# Substitutions in a nanobody against an AMMECR1 domain-containing protein

An aspartate on one helix of the target was the landmark of this site, with charged, aromatic and aliphatic binder residues gathered around it. The target was an AMMECR1 domain-containing protein from the bacterial candidate phyla, and the binder was a 125-residue nanobody. All structures and outcomes here came from computation, and none was measured in the laboratory.

Target sequence: MEKKVGDYLLGLAKATIAEALGVKGKFPEKPAGAGVLSEKRGVFVTLEIFGQLRGCIGNILPVYPLEEAVRRNALNAAFDDPRFMPLAREEFKDVEIEISVLTVPKKLEYSSSKVLLERLQPLKDGVIFKKGYCEATYLPQVWEDLRGKEMFLSSLCTKAGMRSDEWRNGGVEVFTYQAEVFK

Starting nanobody: QVQLQESGGGLVQAGGSLRLSCAASGRTLSDLAFGWFRQAPGKEREFVAAIIWIDGFTKYVDSVKGRFTISRDNSKNTVYLEMNSLKPEDTAVYYCGAQDLILFRLSARRYYVYWGQGTQVTVSS

Backbone model:
């Protein structure tokens, strides 16, 4: 995705929060030829103040157009993250914004657990596991902690409410996606 | 809301052992990771060890590997840090922190949003 689109999304998120706070702000001009803004995408909006997490809300599944998802998740990160009080007007000057735009999850076909391990790309792939009502995901950054592929998949199984070795049996649906970060 | 309360700090001679406890309350712990961080005077709070509650996965900073063990007890909603072969450079205030497992990094302080008040560990030479 082009840098000018990322810069637009960052400006849009900041202006949206500023408007909700009653602070004077300027909405950025939409870049020409940015059809991606109308594509449905998963998006995370992260707010930090002095290097500390201040709010983070997002969606994995592509249910809203990218532009709308950014506006909605920015407002929710600022005002509806249950871990934090709503953002105060006096905090706004210190807010730094990060936006993660996700690719649409694609099913990873595999004939065996060996093929599954071969096809996963650490540090690039976010992974969704699904089996019946059991479902969970890890974002790409999780690979930095869970560096072994087997360890990563076993932890994800447990997060989803499955046995830690369920991925070895071939009955788990696997989807992968990537994240592009703007800040 | 999650409340964290550390205990078990104190004064110990080099080569000695201590066990820190972090009692957690306020909500179900299965969707959390817990970490121990420490802060020496004039330094920033640094990562020591972390554990993912539900599966018991652990991560350590290299300087404590083989000497420190993080664990948890489901029945007591408590995370432990067992510290062996203590050195004077381990002297610090030790903090227990917690984060959710949505957007997380086990060693990254910025993702921990719940914190205890800290417990002092002093290792004399």
């Amino acid at each position: 995705m082009e840098k000018k689109v990322g810069d637009y999304l960052l400006g849009l998120a900041k202006a949206t929060i500023a408007e909700a706070l009653g602070v004077k702000g300027k909405f950025p001009e939409k870049p020409a030829g940015a059809g991606v803004l109308s594509e449905k995408r998963g998006v995370f909006v992260t707010l930090e103040i002095f290097g500390q997490l201040r709010g983070c809300i997002g969606n994995i599944l592509p249910v809203y157009p990218l532009e709308e998802a950014v506006r909605r998740n920015a407002l929710n990160a600022a005002f509806d993250d249950p871990r934090f009080m709503p953002l105060a007007r006096e905090e706004f000057k210190d807010v730094e914004i990060e936006i993660s735009v996700l690719t649409v999850p694609k099913k990873l076909e595999y004939s065996s657990s060996k093929v599954l391990l071969e096809r996963l790309q650490p540090l690039k792939d976010g992974v969704i596991f699904k089996k019946g009502y059991c479902e969970a995901t890890y974002l790409p950054q999780v690979w930095e902690d869970l560096r072994g592929k087997e360890m990563f998949l076993s932890s994800l199984c447990t997060k989803a409410g499955m046995r830690s070795d369920e991925w070895r049996n071939g009955g788990v649906e696997v989807f992968t996606y990537q994240a592009e970060v703007f800040k | 809301q999650v409340q964290l309360q550390e205990s078990g700090g104190g004064l110990v001679q080099a080569g000695g052992s201590l066990r820190l406890s972090c009692a957690a309350s306020g909500r179900t712990l299965s969707d959390l990771a817990f970490g121990w961080f420490r802060q020496a005077p004039g330094k920033e709070r640094e990562f020591v060890a972390a554990i993912i509650w539900i599966d018991g996965f652990t991560k350590y900073v290299d300087s404590v590997k083989g000497r420190f063990t993080i664990s948890r007890d489901n029945s007591k909603n408590t995370v432990y840090l067992e510290m062996n072969s203590l050195k004077p450079e381990d002297t610090a205030v030790y903090y227990c922190g917690a984060q959710d497992l949505i957007l997380f990094r086990l060693s990254a302080r910025r993702y921990y949003v719940y914190w205890g008040q800290g417990t002092q560990v002093t290792v004399s030479s």

Numbering runs sequentially along each chain and follows no antibody scheme. The landmark was target Asp145, met by Phe57 and Lys59 from the binder's CDR2 loop and by Arg105 and Leu106 from its CDR3 loop. Each round began from the running best, and its substitutions were carried forward only if they improved on it.

## Round 1: Aspartate 55 to asparagine, leucine 106 to arginine

With aspartate 55 changed to asparagine and leucine 106 to arginine, the predicted binding outlook was strongly negative against the starting design. Binder Asp55 had hydrogen-bonded to target Ser155 and rested on Thr158, while binder Leu106 had met target Asp145 through packing and a backbone hydrogen bond. The variant could not be placed reliably, and the two effects could not be separated.

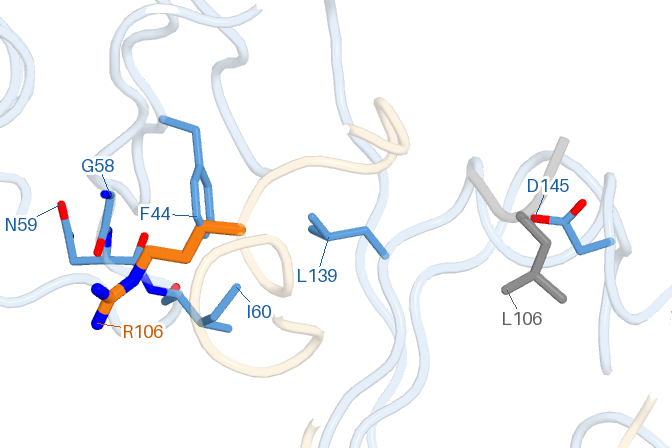
Leucine 106 to arginine, overlaid on the earlier pose, with the old side chain gray, the new one orange, and target residues including Leu139 and Asp145 blue. Only one of the repeated predictions is pictured each time, with dashes for its possible hydrogen bonds; a bond that most other predictions lack is treated as absent in the text.

## Round 2: Leucine 103 to methionine

Think of leucine 103 to methionine as a predicted upgrade to binding. This CDR3 leucine had lain against target Cys56, Leu139 and Gln141. Methionine kept Cys56 and Leu139 but traded the polar Gln141 for Phe44. Its flexible, unbranched chain probably fitted this hydrophobic patch better, and sulfur often sits favorably beside aromatic rings. Met103 was carried forward.

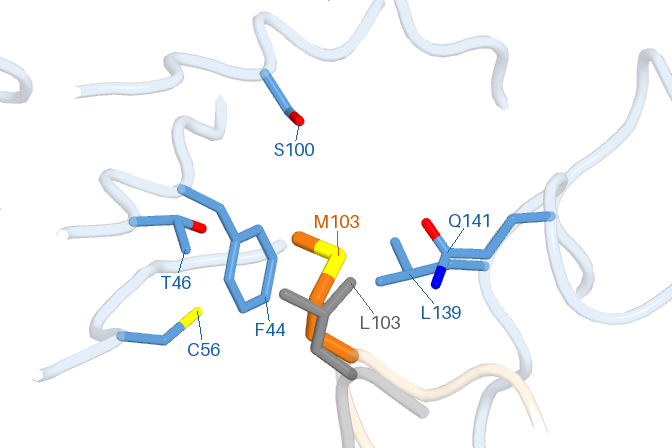
Leucine 103 to methionine among target Phe44, Cys56, Leu139 and Gln141.

## Round 3: Isoleucine 52 to tyrosine, tyrosine 112 to serine

Modeling suggested that isoleucine 52 to tyrosine with tyrosine 112 to serine greatly loosened binding versus the running best. In CDR2, Ile52 had leaned on target Leu146; in CDR3, Tyr112 had only grazed target Gln52. No trustworthy complex emerged. Crowding at 52 or lost loop support at 112 could have been responsible.

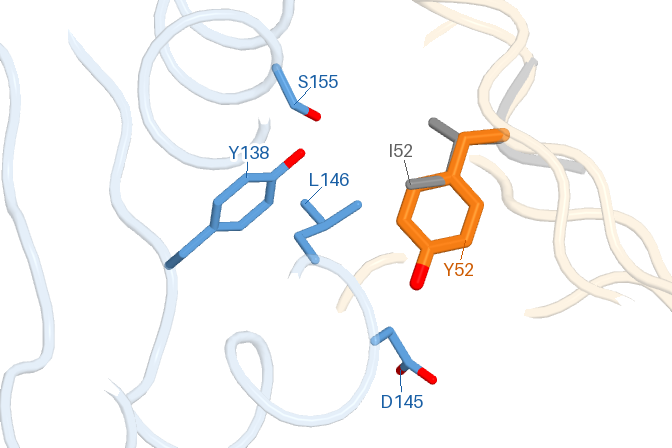
Isoleucine 52 to tyrosine, overlaid on the earlier pose near target Tyr138, Leu146 and Ser155.

## Round 4: Isoleucine 102 to leucine, arginine 105 to glycine

The variant combining isoleucine 102 to leucine with arginine 105 to glycine was predicted to bind far less avidly than the running best. Within CDR3, Leu102 preserved the contact with target Phe44. Gly105, however, gave up arginine's packing and salt bridge with target Glu144 and merely brushed Asp145. Removing a positive charge beside these acids seemed the likelier cause, although neither substitution was tried alone.

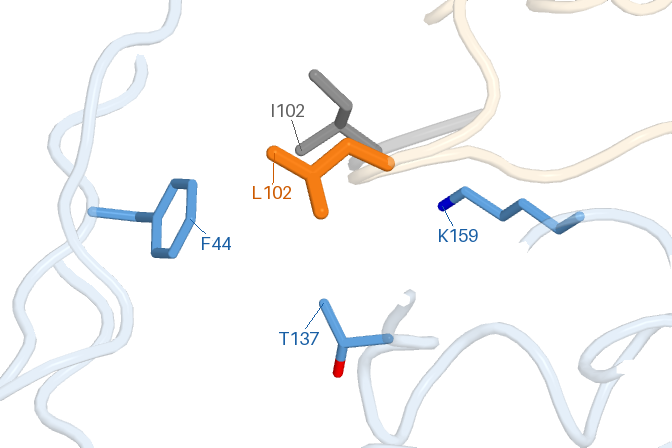
Isoleucine 102 to leucine beside target Phe44, Thr137 and Lys159.

## Round 5: Phenylalanine 104 to proline

For phenylalanine 104 to proline, expected binding was much weaker than the running best's. The CDR3 ring had rested against target Tyr138 and Val142, and the residue had made a backbone hydrogen bond to Gln141. The variant found no dependable position. Proline lacks both the aromatic ring and a backbone amide hydrogen, so it may have disrupted packing and loop shape together.

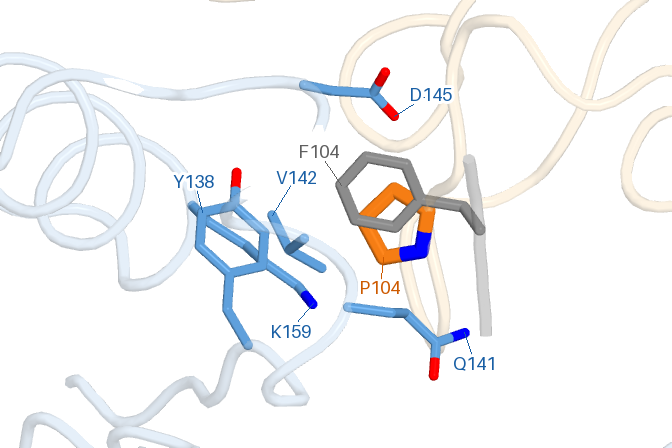
Phenylalanine 104 to proline near target Tyr138, Gln141 and Val142.

## Round 6: Isoleucine 54 to leucine, aspartate 55 to threonine

After isoleucine 54 to leucine and aspartate 55 to threonine, the binder showed a loss in computed affinity relative to the running best. Both CDR2 residues still touched target Thr158, and Thr55 still touched target Ser155, but the hydrogen bond to that serine was gone. Threonine's hydroxyl apparently could not stand in for the carboxylate, though Leu54 may have shared the blame.

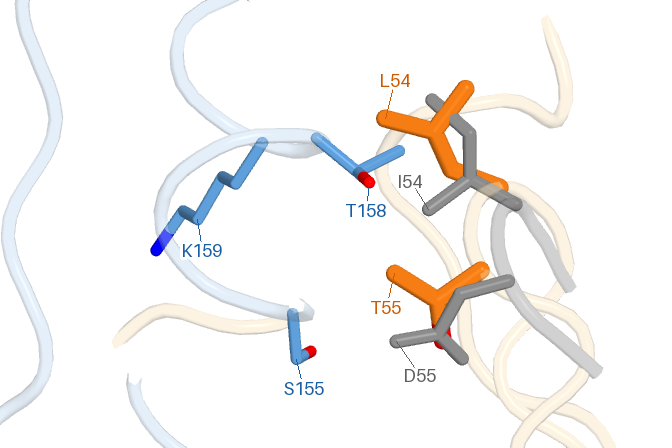
Isoleucine 54 to leucine and aspartate 55 to threonine beside target Ser155, Thr158 and Lys159.

## Round 7: Arginine 105 to isoleucine, leucine 106 to tyrosine

For arginine 105 to isoleucine with leucine 106 to tyrosine, the modeled binding outlook was sharply negative. The original pair had held the target's acidic helix, with a salt bridge to Glu144 and a backbone hydrogen bond to Asp145. The variant's placement was uncertain. It had lost a complementary charge and gained bulk, and either might have mattered.

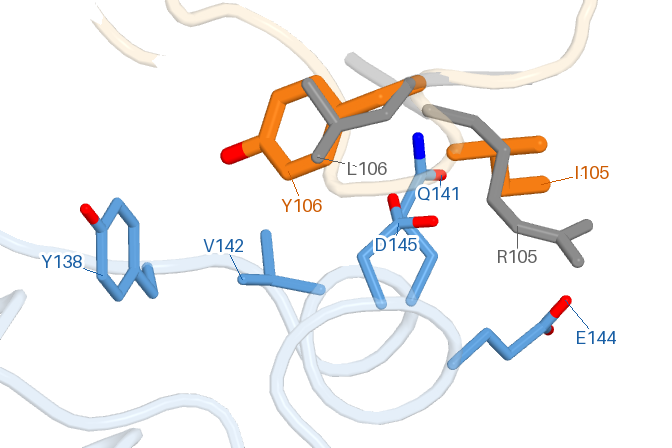
Arginine 105 to isoleucine and leucine 106 to tyrosine, overlaid on the earlier pose near target Glu144 and Asp145.

## Round 8: Isoleucine 102 to leucine, tyrosine 111 to aspartate

Isoleucine 102 to leucine with tyrosine 111 to aspartate amounted to a large predicted downgrade to binding. Binder Ile102 had contacted target Phe44, while Tyr111, also in CDR3, had only skimmed target Leu53 and Gln141. No reliable complex resulted, which these modest contacts did not explain. Leu102 had now appeared in two poor variants, so it could not be assumed harmless.

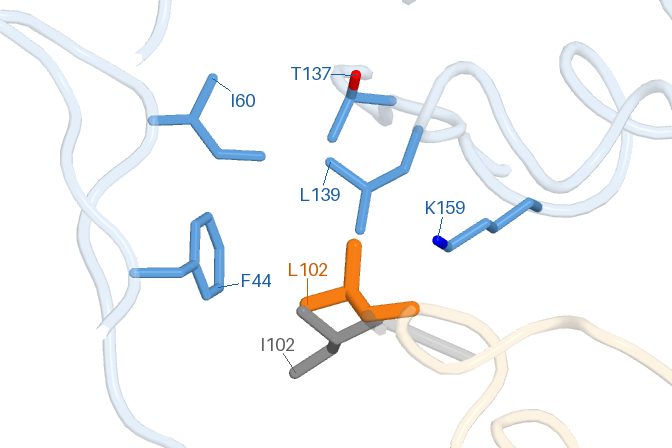
Isoleucine 102 to leucine near target Phe44, Ile60 and Leu139.

## Round 9: Isoleucine 52 to leucine, isoleucine 54 to phenylalanine

The modeled complex suggested that isoleucine 52 to leucine with isoleucine 54 to phenylalanine tightened binding greatly versus the running best. Position 52 left target Leu146 for faint contact with Tyr138 and Ser155. Binder Phe54 kept target Thr158 and also reached Lys159. A broad ring can lie along the hydrocarbon portions of threonine and lysine, which plausibly explained the gain. Both substitutions joined Met103 in the running best.

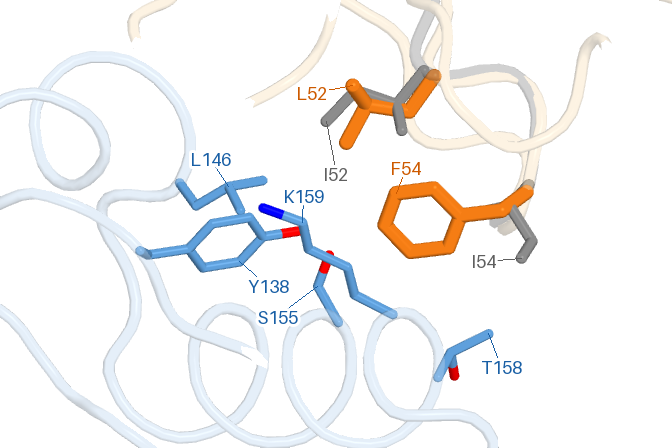
Isoleucine 52 to leucine and isoleucine 54 to phenylalanine near target Tyr138, Leu146, Thr158 and Lys159.

## Round 10: Leucine 101 to tyrosine, tyrosine 112 to serine

The variant with leucine 101 to tyrosine and tyrosine 112 to serine was expected to bind far less avidly than the running best. Backbone hydrogen bonds had linked binder Leu101 to target Lys159, and binder Tyr112 to target Gln52. The variant had no convincing placement. Such bonds depend on loop geometry, which either change in size could have disturbed.

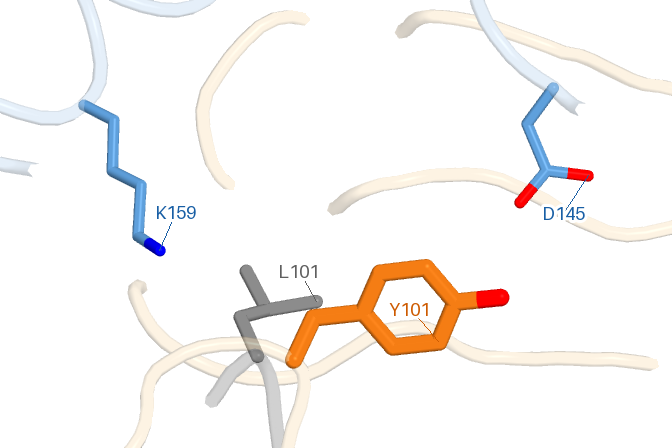
Leucine 101 to tyrosine, overlaid on the earlier pose near target Asp145 and Lys159.

## Round 11: Phenylalanine 104 to isoleucine

For phenylalanine 104 to isoleucine, binding was expected to be far weaker than the running best's. Isoleucine retained contact with target Tyr138 and the backbone hydrogen bond to Gln141, but no longer reached Val142. Together with the proline result, this suggested that the site needed the ring's reach and flat shape as well as its hydrophobicity.

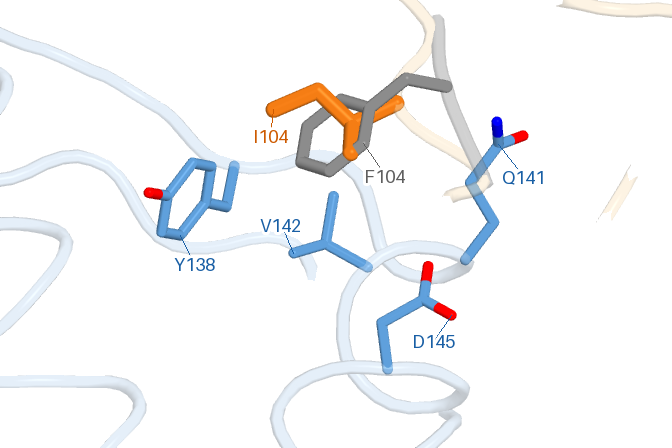
Phenylalanine 104 to isoleucine beside target Tyr138, Gln141 and Val142.

## Round 12: Leucine 52 to serine

After leucine 52 to serine, predicted affinity fell far below that of the running best. Leucine had only brushed target Tyr138 and Ser155, yet the variant could not be positioned with confidence. Direct contacts did not account for this; perhaps a hydrophobic side chain here braced the binder's own loops.

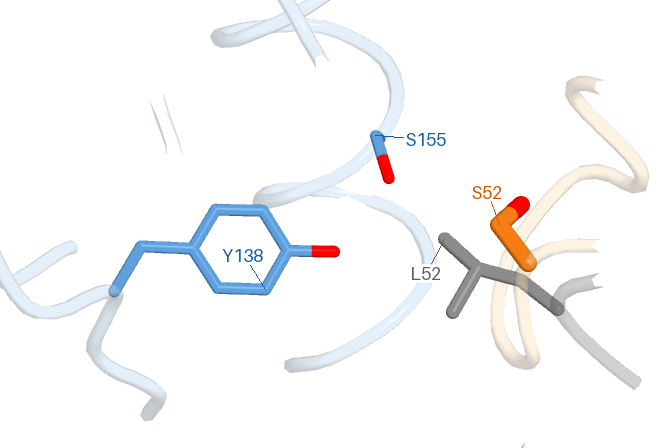
Leucine 52 to serine, overlaid on the earlier pose near target Tyr138 and Ser155.

## Round 13: Arginine 110 to glutamate

The computed binding outlook for arginine 110 to glutamate was strongly negative. This CDR3 arginine had lain against target Glu48, formed salt bridges with Glu48 and Glu98, and made a backbone hydrogen bond to Gln52. Only its main-chain pairing with target Leu53 survived. Reversing the charge beside these acidic strand residues probably turned attraction into repulsion.

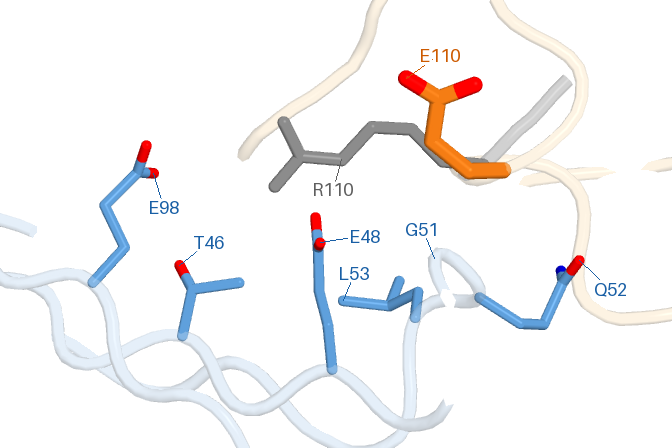
Arginine 110 to glutamate among target Glu48, Gln52, Leu53 and Glu98.

## Round 14: Leucine 52 to isoleucine

Think of leucine 52 to isoleucine as neutral for predicted binding. Light contact shifted from target Tyr138 and Ser155 to Leu146. Elsewhere, binder Arg105 left target Gln141 and binder Arg110 lost its salt bridge to target Glu98, at no evident cost. Because this reversal left Phe54 in place, it pointed to that ring as the source of the gain in round 9. The running best kept Leu52.

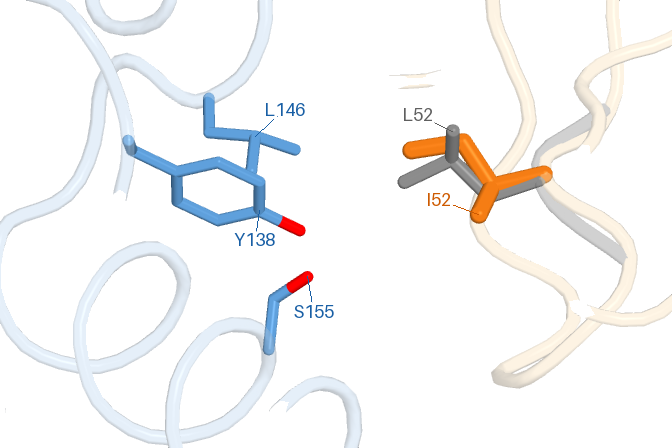
Leucine 52 to isoleucine near target Tyr138, Leu146 and Ser155.

## Round 15: Leucine 101 to isoleucine

The modeled complex suggested that leucine 101 to isoleucine loosened binding versus the running best. Isoleucine kept the backbone hydrogen bond to target Lys159 and even added packing there. Binder Arg110 lost its bridge to target Glu98, but that had happened without penalty in round 14, so the contacts left this result unexplained.

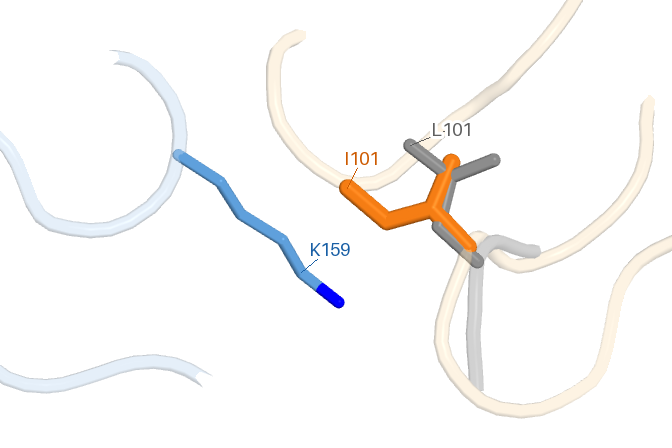
Leucine 101 to isoleucine beside target Lys159.

## Round 16: Leucine 106 to tyrosine

The leucine 106 to tyrosine variant was predicted to bind much less avidly than the running best. Leucine had nestled against target Asp145 and made a backbone hydrogen bond to it, whereas tyrosine yielded no credible complex. The position probably lacked room for a larger side chain, which would also fit rounds 1 and 7.

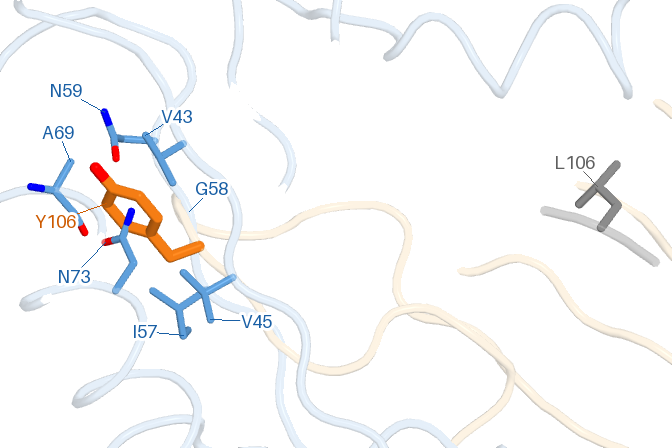
Leucine 106 to tyrosine, overlaid on the earlier pose near target Val43, Ile57 and Asn59.

## What this target wanted from a binder

The overall best design came from round 9. It carried Leu52, Phe54 and Met103, had a confidently modeled interface, and was predicted to bind far better than the start.

Final nanobody: QVQLQESGGGLVQAGGSLRLSCAASGRTLSDLAFGWFRQAPGKEREFVAAILWFDGFTKYVDSVKGRFTISRDNSKNTVYLEMNSLKPEDTAVYYCGAQDLIMFRLSARRYYVYWGQGTQVTVSS

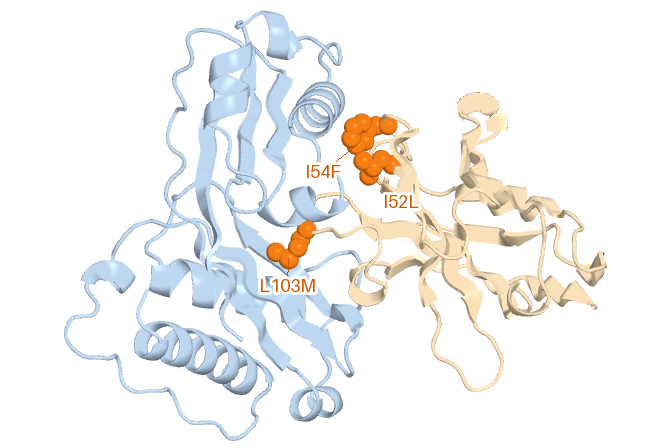
The whole final complex, with the target pale blue, the binder pale orange, and side chains that differ from the start as orange spheres.

The predictions favored well-fitted hydrophobic side chains: methionine at binder position 103 against target Phe44, Cys56 and Leu139; phenylalanine at 104 against target Tyr138 and Val142; and phenylalanine at 54 across target Thr158 and Lys159. They also favored arginine facing the acidic patches, clearly at 110 opposite target Glu48 and probably at 105 opposite target Glu144 and Asp145. Leucine was preferred at 101 and 106, leucine or isoleucine served at 52, and binder Asp55 seemed worth keeping for its hydrogen bond.

Binder Phe57 and Val113 supplied further packing, and Lys59 and Asp100 formed salt bridges with target Asp145 and Arg83, respectively, but none of these was varied.

The predictions disfavored a negative charge at 110, loss of the ring at 104, extra bulk at 106 and a small polar residue at 52. Replacing binder Ile102, Tyr111 or Tyr112 also went poorly, although only in paired substitutions, so their individual roles remained uncertain.